Designing a minibinder for serine acetyltransferase

A lone proline, set in a loop beside a valine, marks the site on this target, serine acetyltransferase from Rhodobacterales. The rest of the surface mixes hydrophobic side chains with polar loops, and an 86-residue minibinder meets it mainly through two helices. All complexes here are computer models, and the binding outcomes are predicted from them, not measured.

Target sequence: MSVRPKLLRAPLTVLYRIGTKLTEWFCGIMLPYTVIVGRRVRLEHFGGMILIASAIGDEVTIRQNTTFGIVRVGGEIEWPVIGDGADIGAGAVIIGDVKVGKGARIGANAVVLKDVPANASAVGVPARNIVKA

Starting binder: EPNFYEAFRAQMRQLVEAVRDDGEPVSRSAVAALREHFRFQARRIAARDGDRYAEAAREFFFSLDRFFRELFRIVDEREEAARRRR

This is the structural model for those sequences.
């Protein structure tokens, strides 16, 4: 009894879906096709990325073990939006109707539950915004 | 690897301390989303590591359940208290 006869003869569609799932598992990146992704987005130190956002802007840098996540409020789904040039630290969590401003810097392991102004830093758990003049 | 679980545990501990001790406001739906984040990350890491770190994974999932039980308890009590004042 052969263990793999159907895998060798599987339709291209099945191989495509298996390949997509293996990529998600091995590369550790979950990015739904509905996310609008800008140009020159950098994924540094791949792995552990759940990027469920409404949009990710141009020149955003995202590091490992990060999560952009939705919340459901009264039947509506609220999505993060990541502004152009944002720099997302490793292990950062950004959940809900959060707008990360242009050029904002999200600290490593920060848990961001509120908007981050443009060019501000958000650090800590829960994150607090640090705005430099 | 054990470093991932330690980092996740530190995040969860800081969150519980902020909500419990500092009165940080957080919605129930945000707590639920945070729980799903840590569950997803831990499941991904446990699946990649296989049995090599199975005990550490088990201990982490136990901690996750304990931390989020406490968070939900605090948030639910606060929402109930607010409702009684109306």
């Amino acid at each position: 009894m052969s263990v793999r006869p159907k895998l060798l003869r599987a339709p291209l569609t099945v191989l495509y879906r298996i390949g997509t799932k293996l990529t998600e598992w091995f590369c550790g990146i979950m990015l739904p096709y509905t996310v609008i992704v800008g140009r020159r987005v950098r994924l540094e130190h791949f792995g552990g990325m759940i990027l469920i956002a409404s949009a990710i802007g141009d020149e955003v840098t995202i590091r490992q073990n990060t999560t952009f996540g939705i919340v459901r409020v009264g039947g509506e789904i609220e999505w993060p939006v990541i502004g152009d040039g944002a720099d997302i630290g490793a292990g950062a969590v950004i959940i809900g109707d959060v707008k990360v401003g242009k050029g904002a810097r999200i600290g490593a392991n920060a848990v961001v539950l509120k908007d981050v102004p443009a060019n501000a830093s958000a650090v800590g758990v829960p994150a607090r915004n640090i705005v430099k003049a | 690897e054990p470093n991932f679980y330690e980092a996740f545990r530190a995040q969860m501990r800081q969150l519980v301390e902020a909500v419990r001790d500092d009165g940080e406001p957080v919605s129930r739906s945000a707590v639920a989303a945070l729980r799903e984040h840590f569950r997803f990350q831990a499941r991904r890491i446990a699946a990649r590591d296989g049995d090599r770190y199975a005990e550490a994974a088990r201990e982490f999932f136990f901690s996750l359940d304990r931390f989020f039980r406490e968070l939900f308890r605090i948030v639910d009590e606060r929402e109930e208290a607010a409702r009684r004042r109306r």

Edits always refer to the binder, and each candidate is built from, and compared with, the best design so far.

1. What do A18V and H37Q do together? Predicted binding is much weaker, with no reliable placement on the target. Before the edits, Ala18 in helix 1 rests against target Pro126, while His37 in helix 2 hydrogen-bonds to target Thr67 and touches Val93. Valine may crowd the proline, or glutamine may replace the ring poorly.

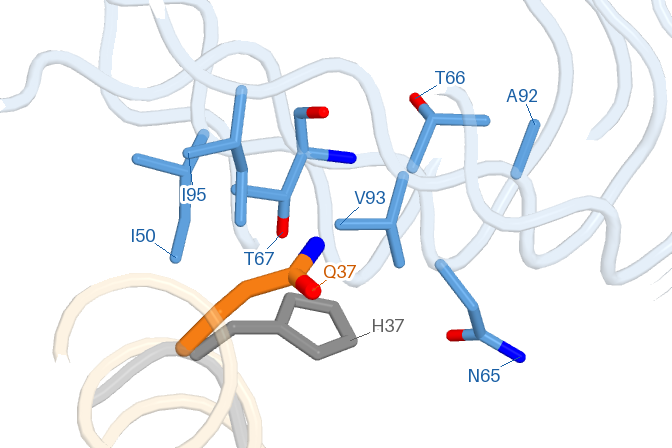
H37Q overlaid on the earlier pose near target Thr67, Val93 and Ile95, with the old side chain gray, the new one orange and target residues blue. Only one of the repeated predictions is pictured each time, with dashes for its possible hydrogen bonds; some don't hold up in repeat predictions, and the text doesn't count them.

2. How do Q14W and A18Y fare in helix 1? They are expected to reduce affinity sharply. The original residues lie against target Val125 and Pro126, and the variant finds no dependable binding position. Two bulky aromatics may not fit against this loop.

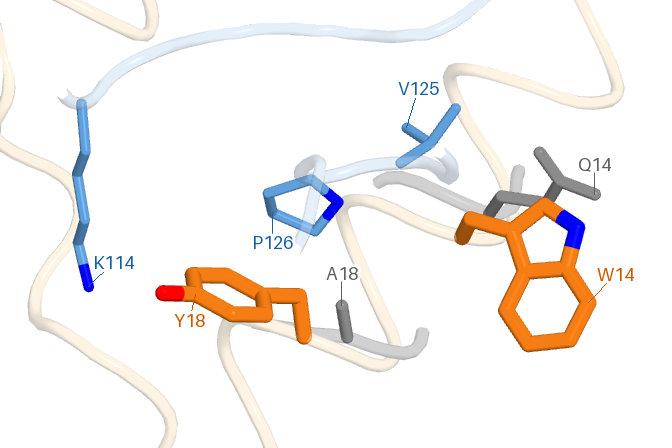
A18Y and Q14W overlaid on the earlier pose beside target Lys114, Val125 and Pro126.

3. What about A18L with E24D? Predicted binding is weaker, and the docking becomes uncertain. Both original residues, including Glu24 in the binder's loop, touch target Pro126. Leucine adds bulk there while aspartate shortens the reach, and either could disturb the fit.

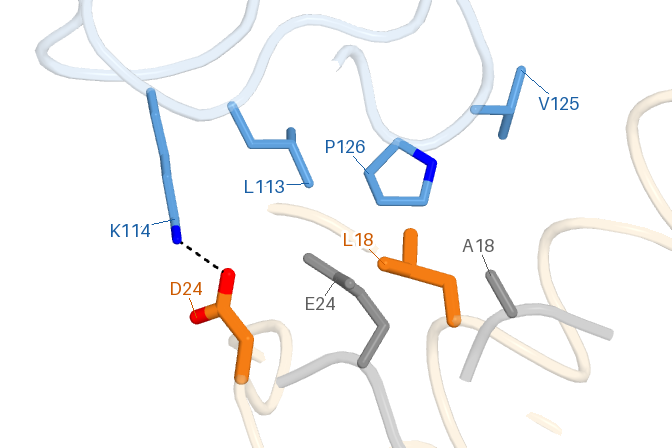
A18L and E24D near target Leu113, Lys114, Val125 and Pro126.

4. What happens with F8M and E24Y? Predicted binding is stronger, and both edits are kept. Tyr24 retains glutamate's contact with target Pro126 and also reaches Leu113 and Lys114, while binder Gln11 picks up target Val125. A broad ring plausibly covers these nonpolar surfaces better than a carboxylate. Position 8 has no lasting target contact either way, but its contribution cannot be separated.

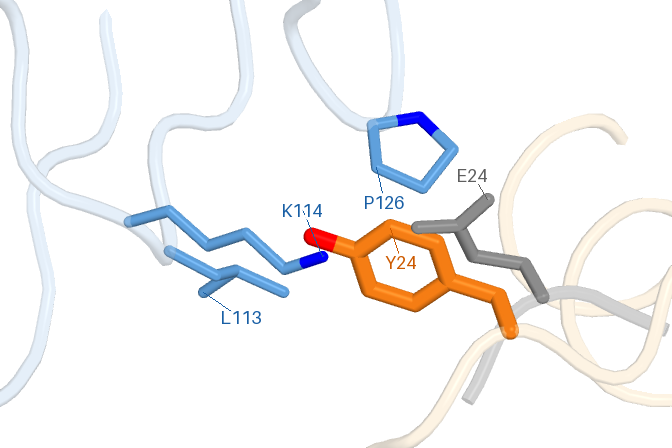
E24Y beside target Leu113, Lys114 and Pro126.

5. How does Q41R in helix 2 change things? It is expected to enhance affinity and is carried forward. Glutamine hydrogen-bonds to the backbone of target Gly48. Arginine keeps that bond, adds bonds to the Asn65 and Thr66 backbones and to Thr67, and lies against Asn65. Its long reach and multiple donors seem well suited to this polar pocket. Nearby, binder Phe40 gains target Met30, and binder His37 gains target Ile95 but loses its Thr67 bond.

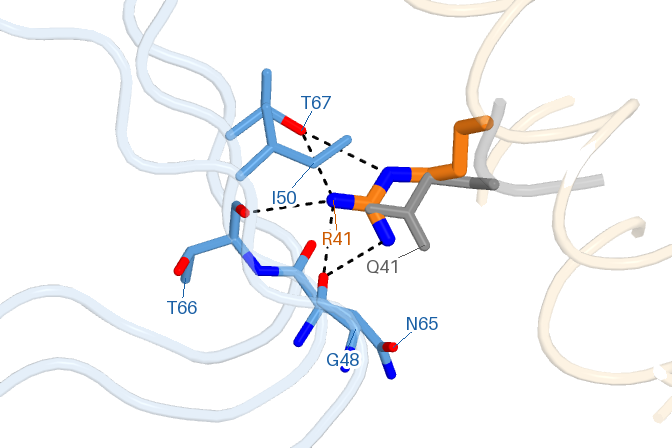
Q41R among target Gly48, Ile50, Asn65, Thr66 and Thr67.

6. What comes of Q11A with L15Q? Predicted binding is far weaker, and no convincing complex forms. Gln11 normally hydrogen-bonds to the backbones of target Gly91 and Asn109, and Leu15 covers target Val125 and Pro126. Alanine cannot make those bonds and glutamine puts a polar group on a greasy patch, so either edit could be responsible.

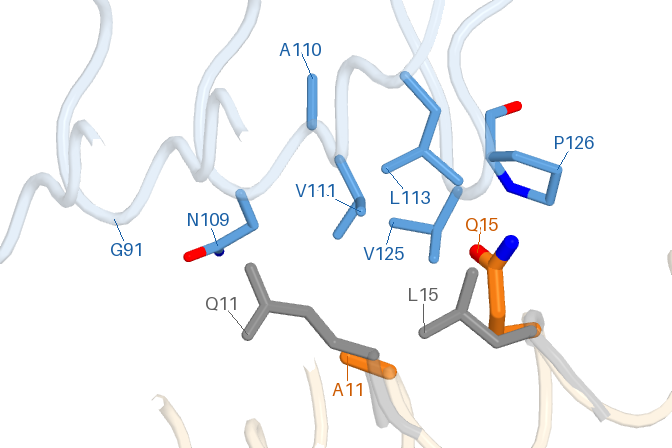
Q11A and L15Q overlaid on the earlier pose near target Gly91, Asn109, Val125 and Pro126.

7. And Q14E with R41K? This pair is expected to reduce affinity. Glu14 still touches target Val125, but Lys41 keeps only the backbone bond to target Asn65 from arginine's network. Positive charge alone apparently does not replace the guanidinium group, though the new charge at 14 may also matter.

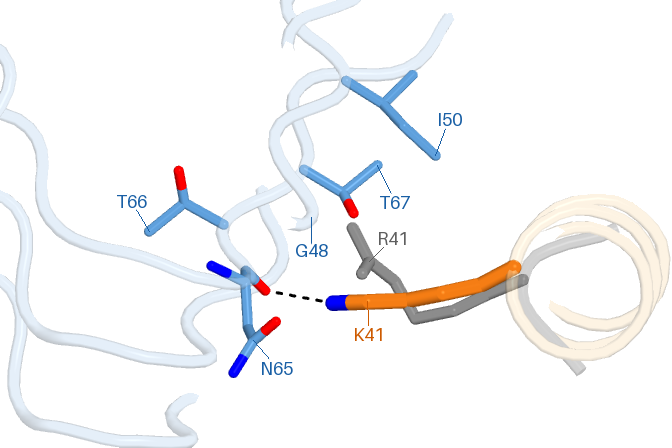
R41K near target Gly48, Asn65, Thr66 and Thr67.

8. What does H37M do alone? Predicted binding is weaker. Histidine here touches target Thr67 and Ile95, whereas methionine touches Thr67 and Val93. A flexible chain may fit less snugly than a ring, but this small exchange of contacts does not clearly explain the result.

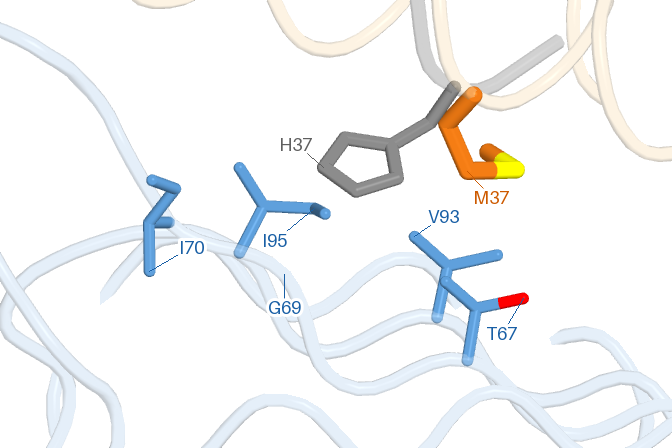
H37M beside target Thr67, Val93 and Ile95.

9. How does L15F combine with R41Q? The combination is expected to reduce affinity. Phe15 extends leucine's coverage to target Val111 and Leu113, but Gln41 gives up the hydrogen bonds to target Asn65, Thr66 and Thr67. Reversing the earlier arginine edit is the likelier cause, leaving the value of phenylalanine unknown.

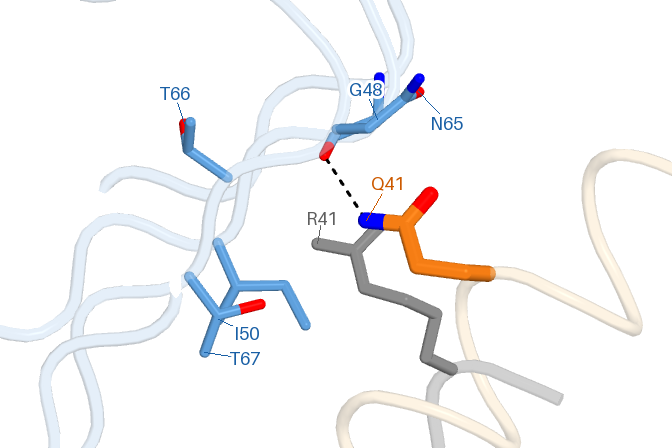
R41Q near target Gly48, Asn65, Thr66 and Thr67.

10. What follows from A7I and S29A? Predicted binding is stronger, and this becomes the best design so far. Ile7 in helix 1 settles against target Asn109, which alanine only grazes. Ala29 in helix 2, like serine, just brushes target Val71, Arg72 and Val73. Binder Asp22 gains a salt bridge to target Arg128, while binder Gln11 loses its bond to target Gly91. Fuller packing at 7 and alanine's preference for helices could both help.

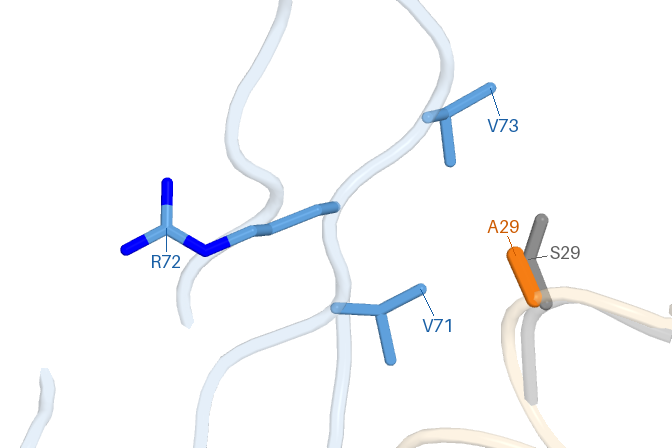
S29A facing target Val71, Arg72 and Val73.

11. Where does H37I lead? Predicted binding is about the same, so histidine stays. In the best design so far, His37 again hydrogen-bonds to target Thr67 and touches Val93 and Ile95. Isoleucine keeps contact with Thr67 and Val93, while binder Leu34 takes up target Ile95. The hydrogen bond therefore looks dispensable, although the contacts leave unclear why isoleucine is tolerated better than methionine.

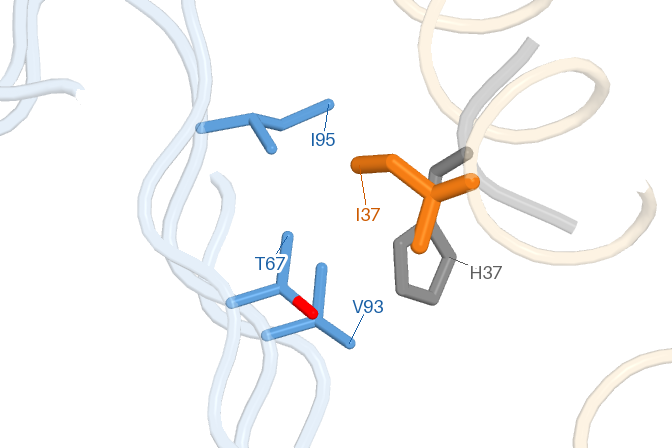
H37I beside target Thr67, Val93 and Ile95.

12. What is the effect of F4Y with I7T? Expected affinity hardly changes, and neither edit is adopted. Tyr4 lies against target Asn65 and Thr7 against target Asn109, just as their predecessors do. These polar neighbors seem to accept hydroxyl groups without rewarding them.

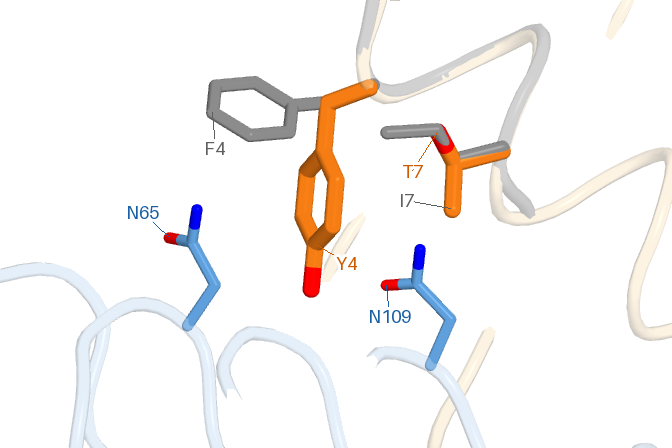
F4Y and I7T beside target Asn65 and Asn109.

13. How do Q11V and Y24D turn out? Predicted binding is much weaker, with no trustworthy arrangement of the two chains. Valine cannot reproduce Gln11's hydrogen bond to the backbone of target Asn109, and aspartate lacks the ring that covers target Lys114 and Pro126. Either loss, or both, may account for it.

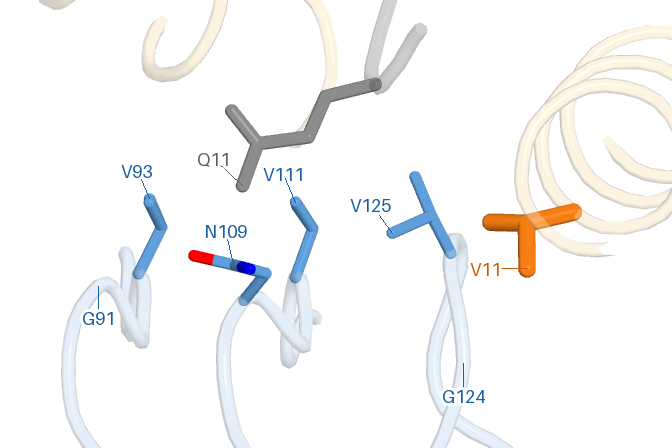
Q11V overlaid on the earlier pose near target Asn109, Val111 and Val125.

14. What about A47R and R86Q? Predicted binding is essentially unchanged, and they are not kept. Neither position 47 in helix 2 nor position 86 at the binder's end engages the target consistently, before or after, which probably explains the indifference.

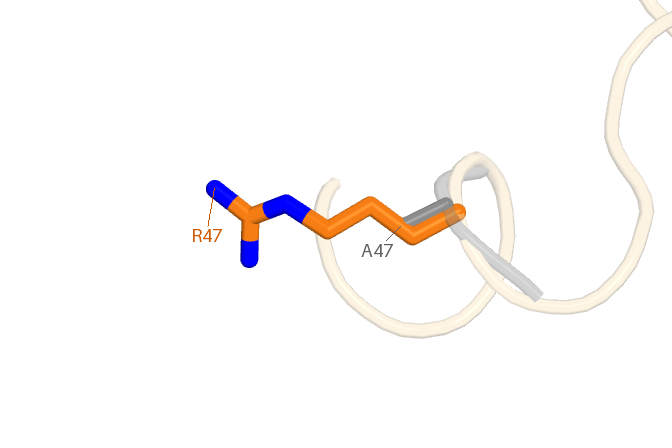
A47R, with no target residue close enough to be drawn.

15. What if H37I is joined by R44I? The pair is expected to reduce affinity greatly, and the binder has no well-defined position. H37I alone is neutral in this same design, which points to R44I or the combination. Arg44 in helix 2 only skims target Met30 here, so its direct contacts do not explain so large an effect.

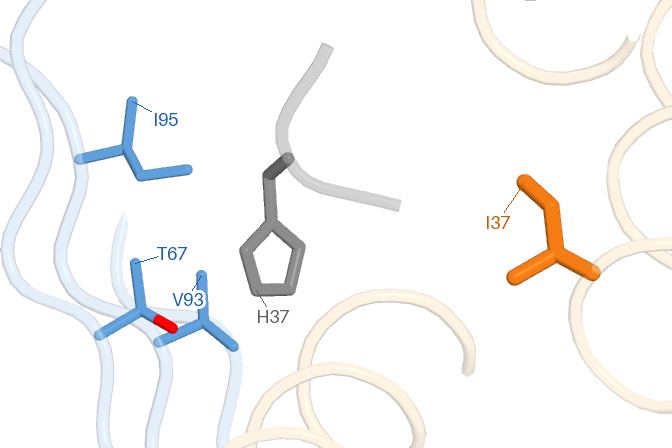
H37I overlaid on the earlier pose near target Thr67, Val93 and Ile95.

16. How do A33G and R41K perform? Predicted binding is weaker. Glycine loosens Ala33's contact with target Val71 and may destabilize helix 2. Lys41 still bonds to target Asn65 and Thr67 but misses the Gly48 and Thr66 backbones, and binder Asp22 loses its salt bridge to target Arg128. This fits a preference for arginine, without isolating it.

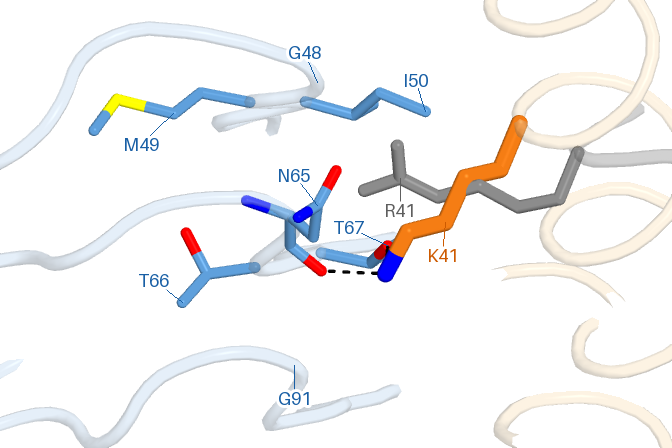
R41K among target Gly48, Ile50, Asn65, Thr66 and Thr67.

17. What do P25Y and A29M bring? Predicted binding is far weaker. Tyr25, like proline, is only in glancing contact with target Lys114, and Met29 remains marginal to target Val71 and Arg72. The contacts offer little explanation, though removing proline might loosen the binder loop that carries Tyr24.

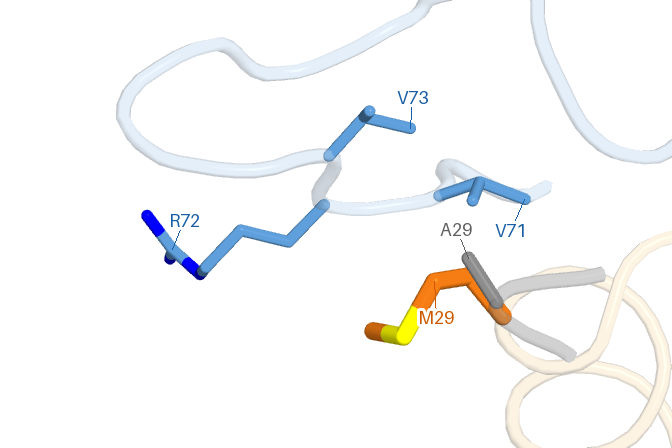
A29M facing target Val71, Arg72 and Val73.

The best design overall is candidate 10, carrying A7I, F8M, E24Y, S29A and Q41R. Its interface is modeled with confidence, and its predicted binding is much stronger than that of the starting binder.

Final binder: EPNFYEIMRAQMRQLVEAVRDDGYPVSRAAVAALREHFRFRARRIAARDGDRYAEAAREFFFSLDRFFRELFRIVDEREEAARRRR

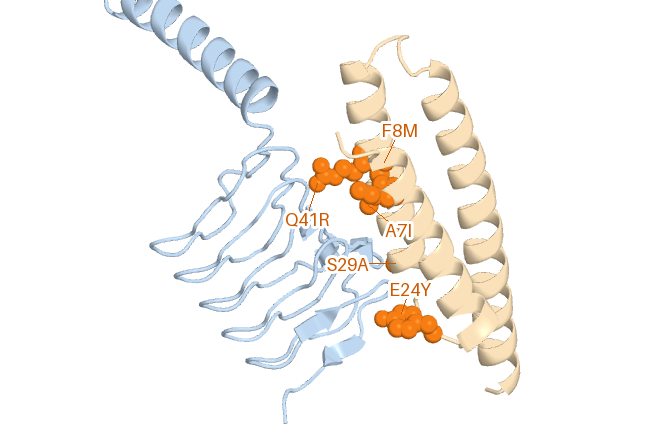
The whole final complex, with the target pale blue, the binder pale orange and side chains that differ from the start as orange spheres.

What does this target want from a binder? The predictions most clearly favor arginine at binder position 41, hydrogen-bonding into the pocket of target Gly48, Asn65, Thr66 and Thr67. Beside it, histidine or isoleucine at 37 suits target Thr67 and Val93, and binder Phe40 covers target Met30 and Ile50.

On the other side, with evidence only from paired edits, they favor glutamine at 11 for the backbone of target Asn109, a hydrophobic residue at 15 over target Val125, and a small alanine at 18 with tyrosine at 24 around target Pro126. Isoleucine or threonine at 7 can meet target Asn109.

The predictions disfavor methionine at 37 and glutamine at 41. They also suggest avoiding lysine at 41, bulk at 18, aspartate at 24, glycine at 33, isoleucine at 44, and the pairing of P25Y with A29M, although none of these changes is tested alone.